Tuning a minibinder against a putative nickel-responsive regulator

The starting design is a 69-residue minibinder that lays its third strand alongside a strand of its target, a putative nickel-responsive regulator from unclassified Candidatus Bathyarchaeota. All structures and binding outcomes here are computed rather than measured.

The target sequence, possibly a single domain: MKGKGVVRFSVSTNPNLLEDFDQAIRRLGYDRSKAIQAAMRNYLGELKLSEGVGLVAGALVVLYNHGTVGLEGKLTDIQHEFQHLITSTLHVHLTEDVCLEIIAVRGQVKETRELAQKIMVQRGVMQLKLALVHP

The starting binder: GTKLRVYLYKGVLYAVLTFMYDGLKIDARVIIRGPDTEIIPFFYYDEDDKKFKVLRLTVKQIKEIYKSQ

The predicted pose of the binder on its target:
């Protein structure tokens, strides 16, 4: 055997934590092994994001008041500044006053967070969510 | 209906396809910076056919559209 395939291990845990975990994952159709592996991948991804290193891909989801004076111009300028991270955007006019912009990004996690921060602080931006994965 | 715009902003070329889906106005914007031969797909909803479709243009074609405006 050349170290391929699976490795087995055991974990000590609080019984209530395991019970809660098992109940939660049952609704997702996951068995314990699949769920633990998914949790490990998510935890590693969070560690990489907290370290501020690595290549990431994903999206910024921005909800903003389109009627705010100067905001769309400012958002355009910010996206131009970070154009090396951006491949495309989807802009949806949700109501007369509210727009949703989804900005597809790929680049270093530090720069992606900087882009998000610059947008988030603009007057008229109502909500910003950042969804990143490691490719 | 569906409308394609191409514009230059501070030295960067953008192509925007505007369409309606489910009562919402949607702008799909792509930054154009690859080689002339790169193909850019624009996914949209065709209200007449009631189907999602794709418009494929090369970077060269997008630049030609910009110059013709």

Binder K25, D27, R29 and I31 pair backbone to backbone with target H93, H91, T89 and T87. Binder Y9, K10 and V12 meet a neighboring target helix. Throughout, residues numbered 76 or higher are the target's, and lower numbers are the binder's. Each trial mutates the reference, the best design so far.

Problem 1. Binder L24 rests against target V92, while R33, in a binder loop, hydrogen-bonds to the backbone of target Q83 and I86. What do L24K and R33I do together?

Solution. Computed binding goes down sharply, and no reliable complex emerges. Both a hydrophobic contact and hydrogen bonds may be lost, but the effects cannot be separated.

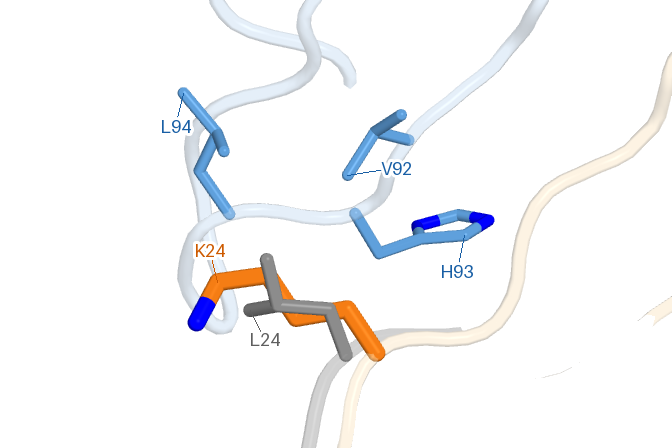
L24K near target V92, H93 and L94, with the old side chain gray, the new one orange and target residues blue. Dashes in these pictures mark polar contacts in a single prediction; the text counts only contacts that most of the models share.

Problem 2. What if L24A alone shortens the leucine lying against V92?

Solution. Predicted affinity is about the same, so the reference stays. Alanine only grazes V92 and H93, suggesting that the leucine's packing contributes little.

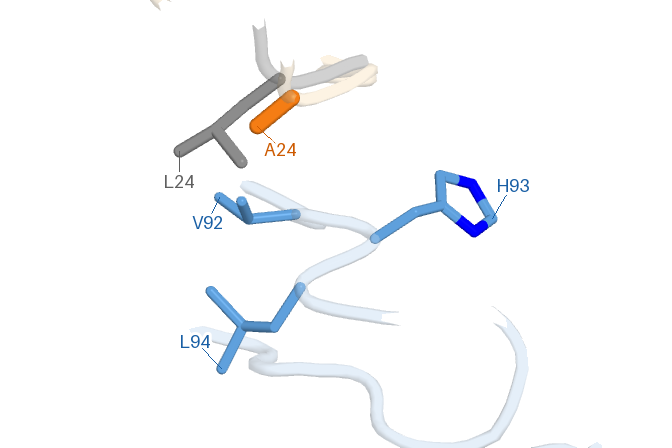
L24A beside target V92, H93 and L94.

Problem 3. Loop residue K10 forms a salt bridge with D77 and leans on H80. The R29 side chain hydrogen-bonds to Q79 and T89, lies against T89 and pairs with the charge of E101. How do K10D and R29K fare?

Solution. Computed binding holds level, and neither is kept. K29 retains only the backbone bond to T89. D10 stays against H80, and both it and binder Y14 gain hydrogen bonds to that histidine, perhaps offsetting the lost salt bridges.

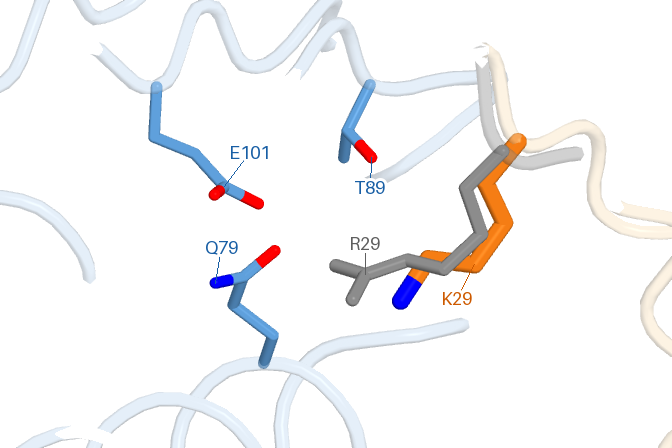
R29K with target Q79, T89 and E101.

Problem 4. R29Y puts an aromatic ring where arginine reaches Q79, T89 and E101. What follows?

Solution. The mutant is predicted to bind more weakly and is set aside. Its placement is uncertain, but a rigid, neutral ring plausibly suits the site near E101 less than a flexible, positive chain.

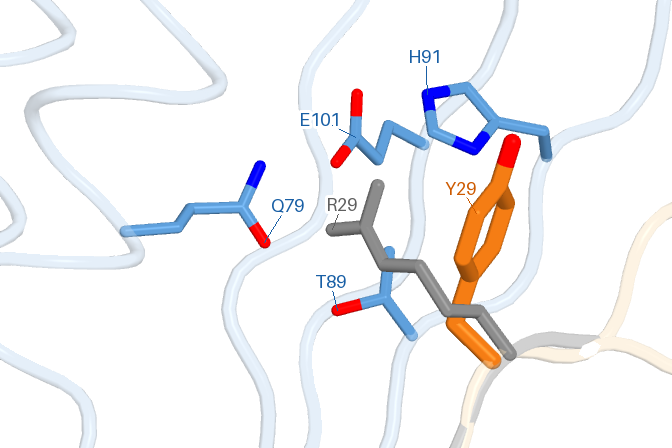
R29Y with target Q79, T89, H91 and E101.

Problem 5. K25 pairs with the backbone of H93 and also packs against that residue. Does K25R matter?

Solution. Expected affinity hardly moves, and lysine stays. Arginine makes the same contacts, as might be expected of another long, positive side chain.

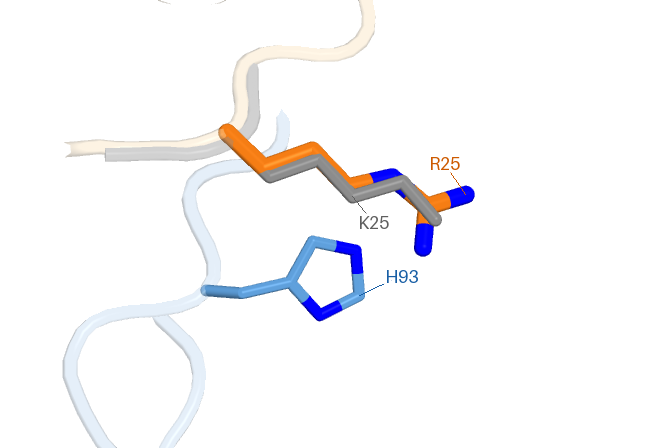
K25R beside target H93.

Problem 6. Midway along the pairing strand, D27 bonds to the backbone of H91, and A28 only brushes T89 and L90. What comes of D27S with A28L?

Solution. The pair is expected to enhance affinity and enters the reference. S27 keeps the backbone bond, and L28 packs against L90. Y14 gains a hydrogen bond to H80, while R29 loses its side-chain bond to T89. Covering hydrophobic L90 is a likely benefit, though neither mutation is tested alone.

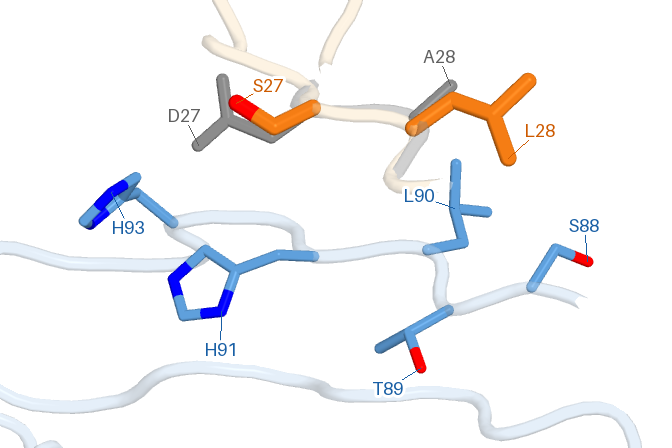
D27S and A28L opposite target T89, L90 and H91.

Problem 7. L24 touches V92, and R33 holds the backbone of Q83 and I86. What happens with L24F and R33F?

Solution. This combination is computed to be strongly unfavorable and is dropped. With no dependable bound arrangement, contacts cannot show which ring is responsible.

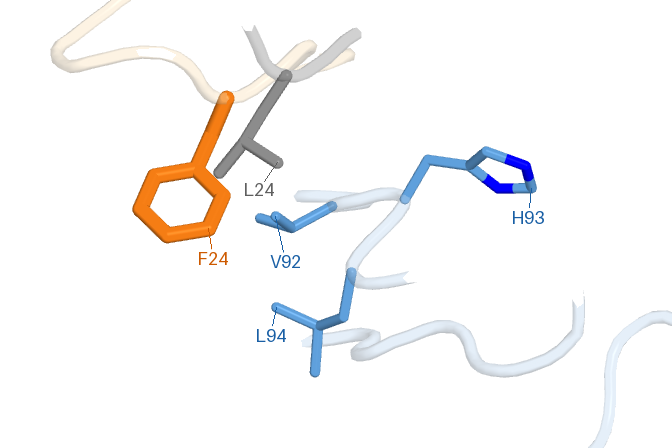
L24F near target V92, H93 and L94.

Problem 8. What does R33F do alone, replacing the arginine bonded to Q83 and I86?

Solution. Computed binding again goes down steeply, with no trustworthy placement, so R33F could by itself account for the previous result. Phenylalanine cannot donate hydrogen bonds to backbone carbonyls, which probably frees this end of the interface.

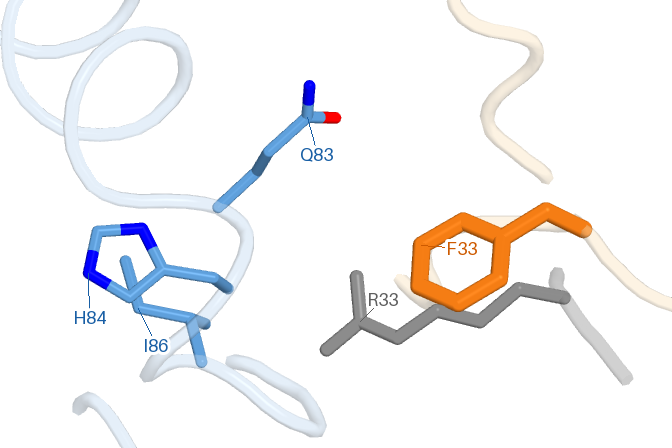
R33F near target Q83, H84 and I86.

Problem 9. I26, on the pairing strand, sits against L90 and V92. How does I26Y fare?

Solution. The design is predicted to bind more tightly and becomes the reference. Y26 lies on V92, and binder F43 now reaches L90. The larger ring may help the binder cover this hydrophobic patch more fully.

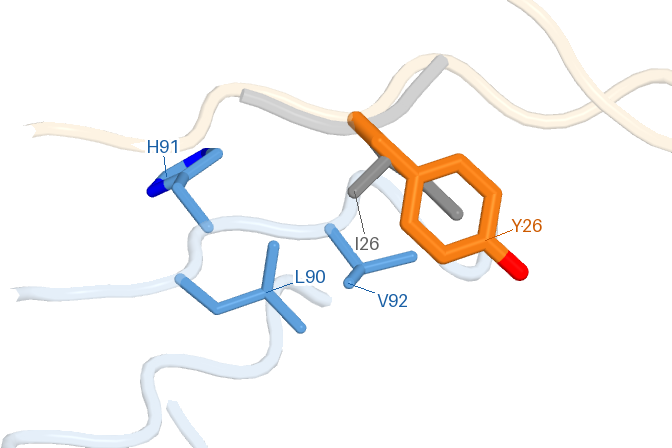
I26Y with target L90, H91 and V92.

Problem 10. Y26 contacts V92, while R33 bonds to the backbone of Q83 and I86. What about Y26F with R33E?

Solution. These mutations are expected to reduce affinity greatly and are discarded. F26 packs against L90 and V92, although F43 leaves L90, and E33 merely skims Q83. Glutamate is the likelier cause, since its negative charge is a poor partner for carbonyl oxygens.

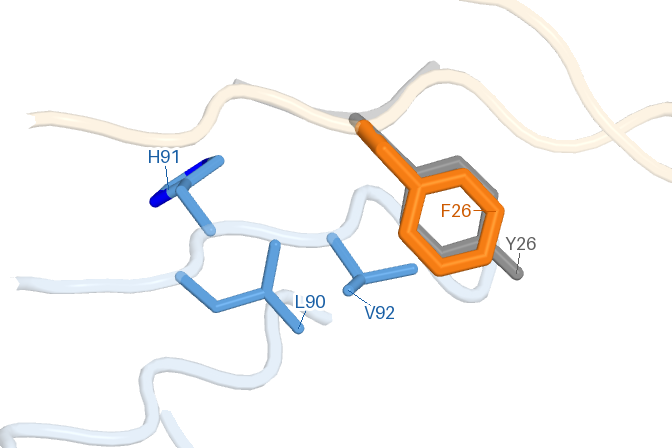
Y26F with target L90, H91 and V92.

Problem 11. In the reference, first-strand Y9 rests on T76 and H80 and hydrogen-bonds to D77, while L24 touches V92 and L94. What do Y9I and L24Y bring?

Solution. The mutant is predicted to bind far more weakly, so the reference stands. Y24 keeps the leucine's partners, but I9 scarcely reaches H80, and packing is lost between K25 and H93 and between F43 and L90. A loosened hold on the helix may be responsible, though Y24 could also disturb its neighbors.

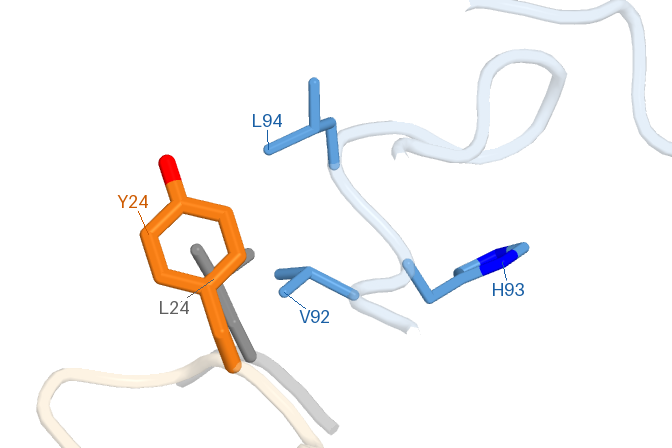
L24Y near target V92, H93 and L94.

Problem 12. R33T offers a small polar side chain where arginine bonds to Q83 and I86. What is the effect?

Solution. It is computed to be highly unfavorable, and arginine stays. T33 finds no lasting contact, and the backbone bond between I31 and T87 disappears. Threonine seems too short to bridge the gap, letting the strand's end fray.

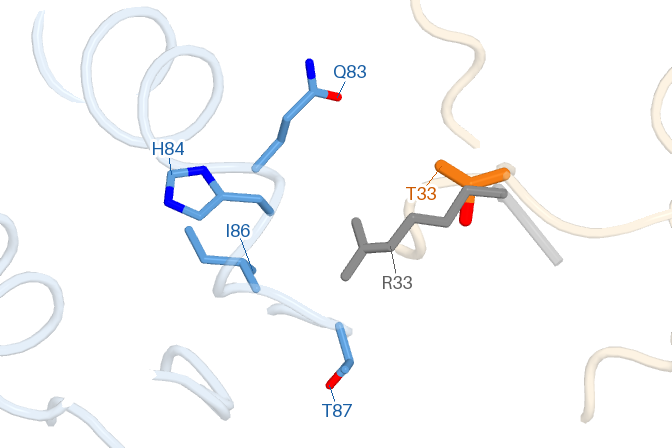
R33T near target Q83, H84, I86 and T87.

Problem 13. Y26 covers V92, and R29 engages Q79, T89 and E101. How do Y26K and R29K perform?

Solution. Computed binding goes down a long way, without a credible complex, and neither is kept. R29K was tolerated alongside K10D, so suspicion falls on the charge that K26 brings to a hydrophobic patch.

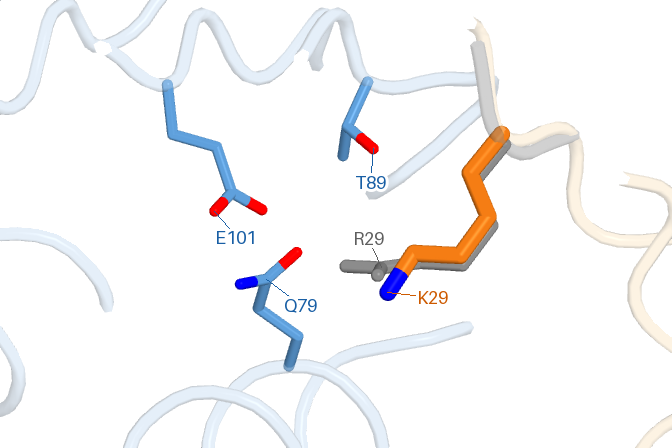
R29K beside target Q79, T89 and E101.

Problem 14. K10 meets D77 and H80, and R33 meets the backbone of Q83 and I86. What results from K10E and R33Y?

Solution. The pair is expected to reduce affinity severely and is rejected. The binder cannot be placed reliably. Since an acidic residue at position 10 was tolerated in trial 3, losing R33 is the more probable cause.

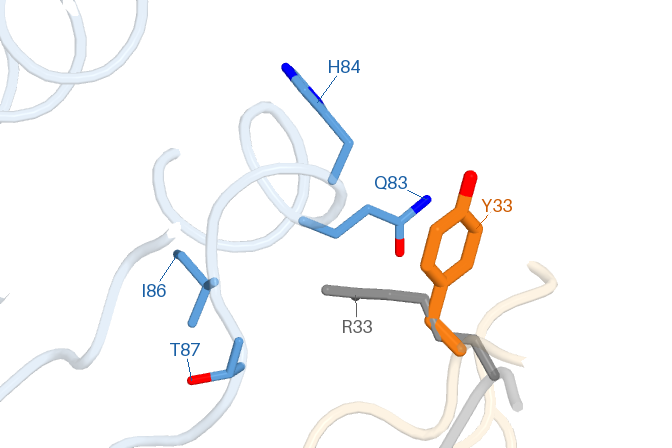
R33Y near target Q83, H84, I86 and T87.

Problem 15. Y9 contacts T76, D77 and H80, while I31 nestles against Q83 and I86 and pairs with T87. What do Y9R and I31V do?

Solution. Computed binding goes up, and both join the reference. R9 lies against D77 and H80 and takes over the D77 salt bridge from K10. V31 keeps I86 and the T87 bond. Y14 gains packing with H80 and R33 a further hydrogen bond to Q83, while R29 loses its packing with T89. Arginine may suit the acidic spot on the helix, and valine may leave room around Q83, but their shares are unknown.

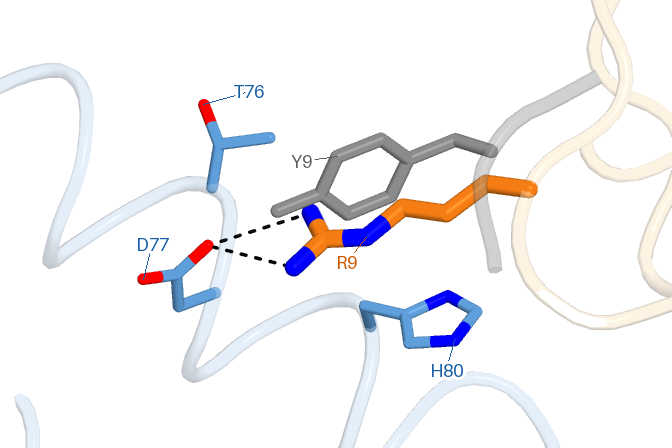
Y9R with target T76, D77 and H80.

Problem 16. L24 touches V92 and L94, and S27 pairs with H91. What changes with L24I and S27Q?

Solution. Predicted affinity is essentially unchanged, and the reference stays. I24 makes only glancing contact with V92 and H93, Q27 preserves the backbone bond, and R29 settles back against T89. Neither side chain appears decisive.

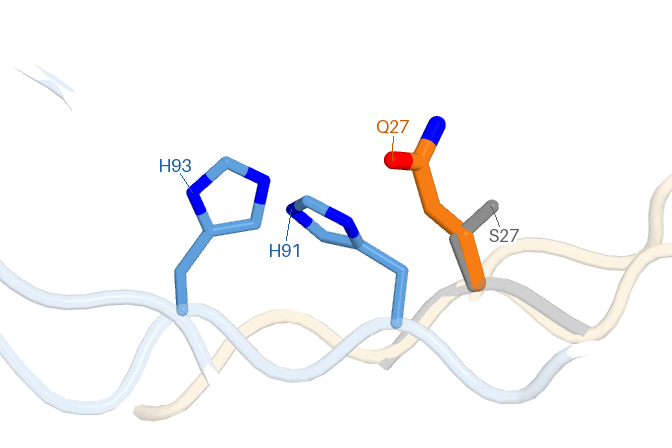
S27Q beside target H91 and H93.

The best design overall comes from trial 15. It carries Y9R, I26Y, D27S, A28L and I31V and is predicted to bind far more tightly than the start.

Its sequence: GTKLRVYLRKGVLYAVLTFMYDGLKYSLRVVIRGPDTEIIPFFYYDEDDKKFKVLRLTVKQIKEIYKSQ

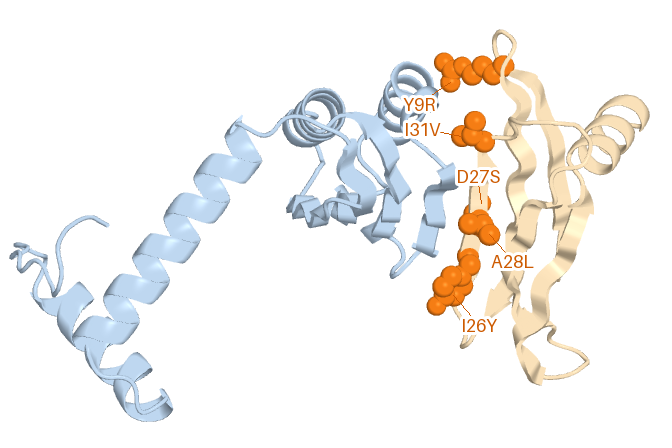
The final complex, with the target pale blue, the binder pale orange and side chains that differ from the start as orange spheres.

The predictions favor a binder strand whose positions 25, 27, 29 and 31 pair with the target's backbone. They favor tyrosine at 26 and leucine at 28 over target L90 and V92, and a compact hydrophobic residue at 31 against I86. Long, positive side chains suit position 29, near E101, and position 9, near D77, with Y14 supporting the contact at H80.

Above all, they favor arginine at 33, reaching the backbone of Q83 and I86: every design without it has much lower computed affinity. Positions 25 and 27 tolerate the polar swaps tried, and 24 accepts alanine or isoleucine. The changes to avoid are replacing R33, putting tyrosine at 29 and, less certainly, placing a charge at 26 or a short hydrophobic side chain at 9.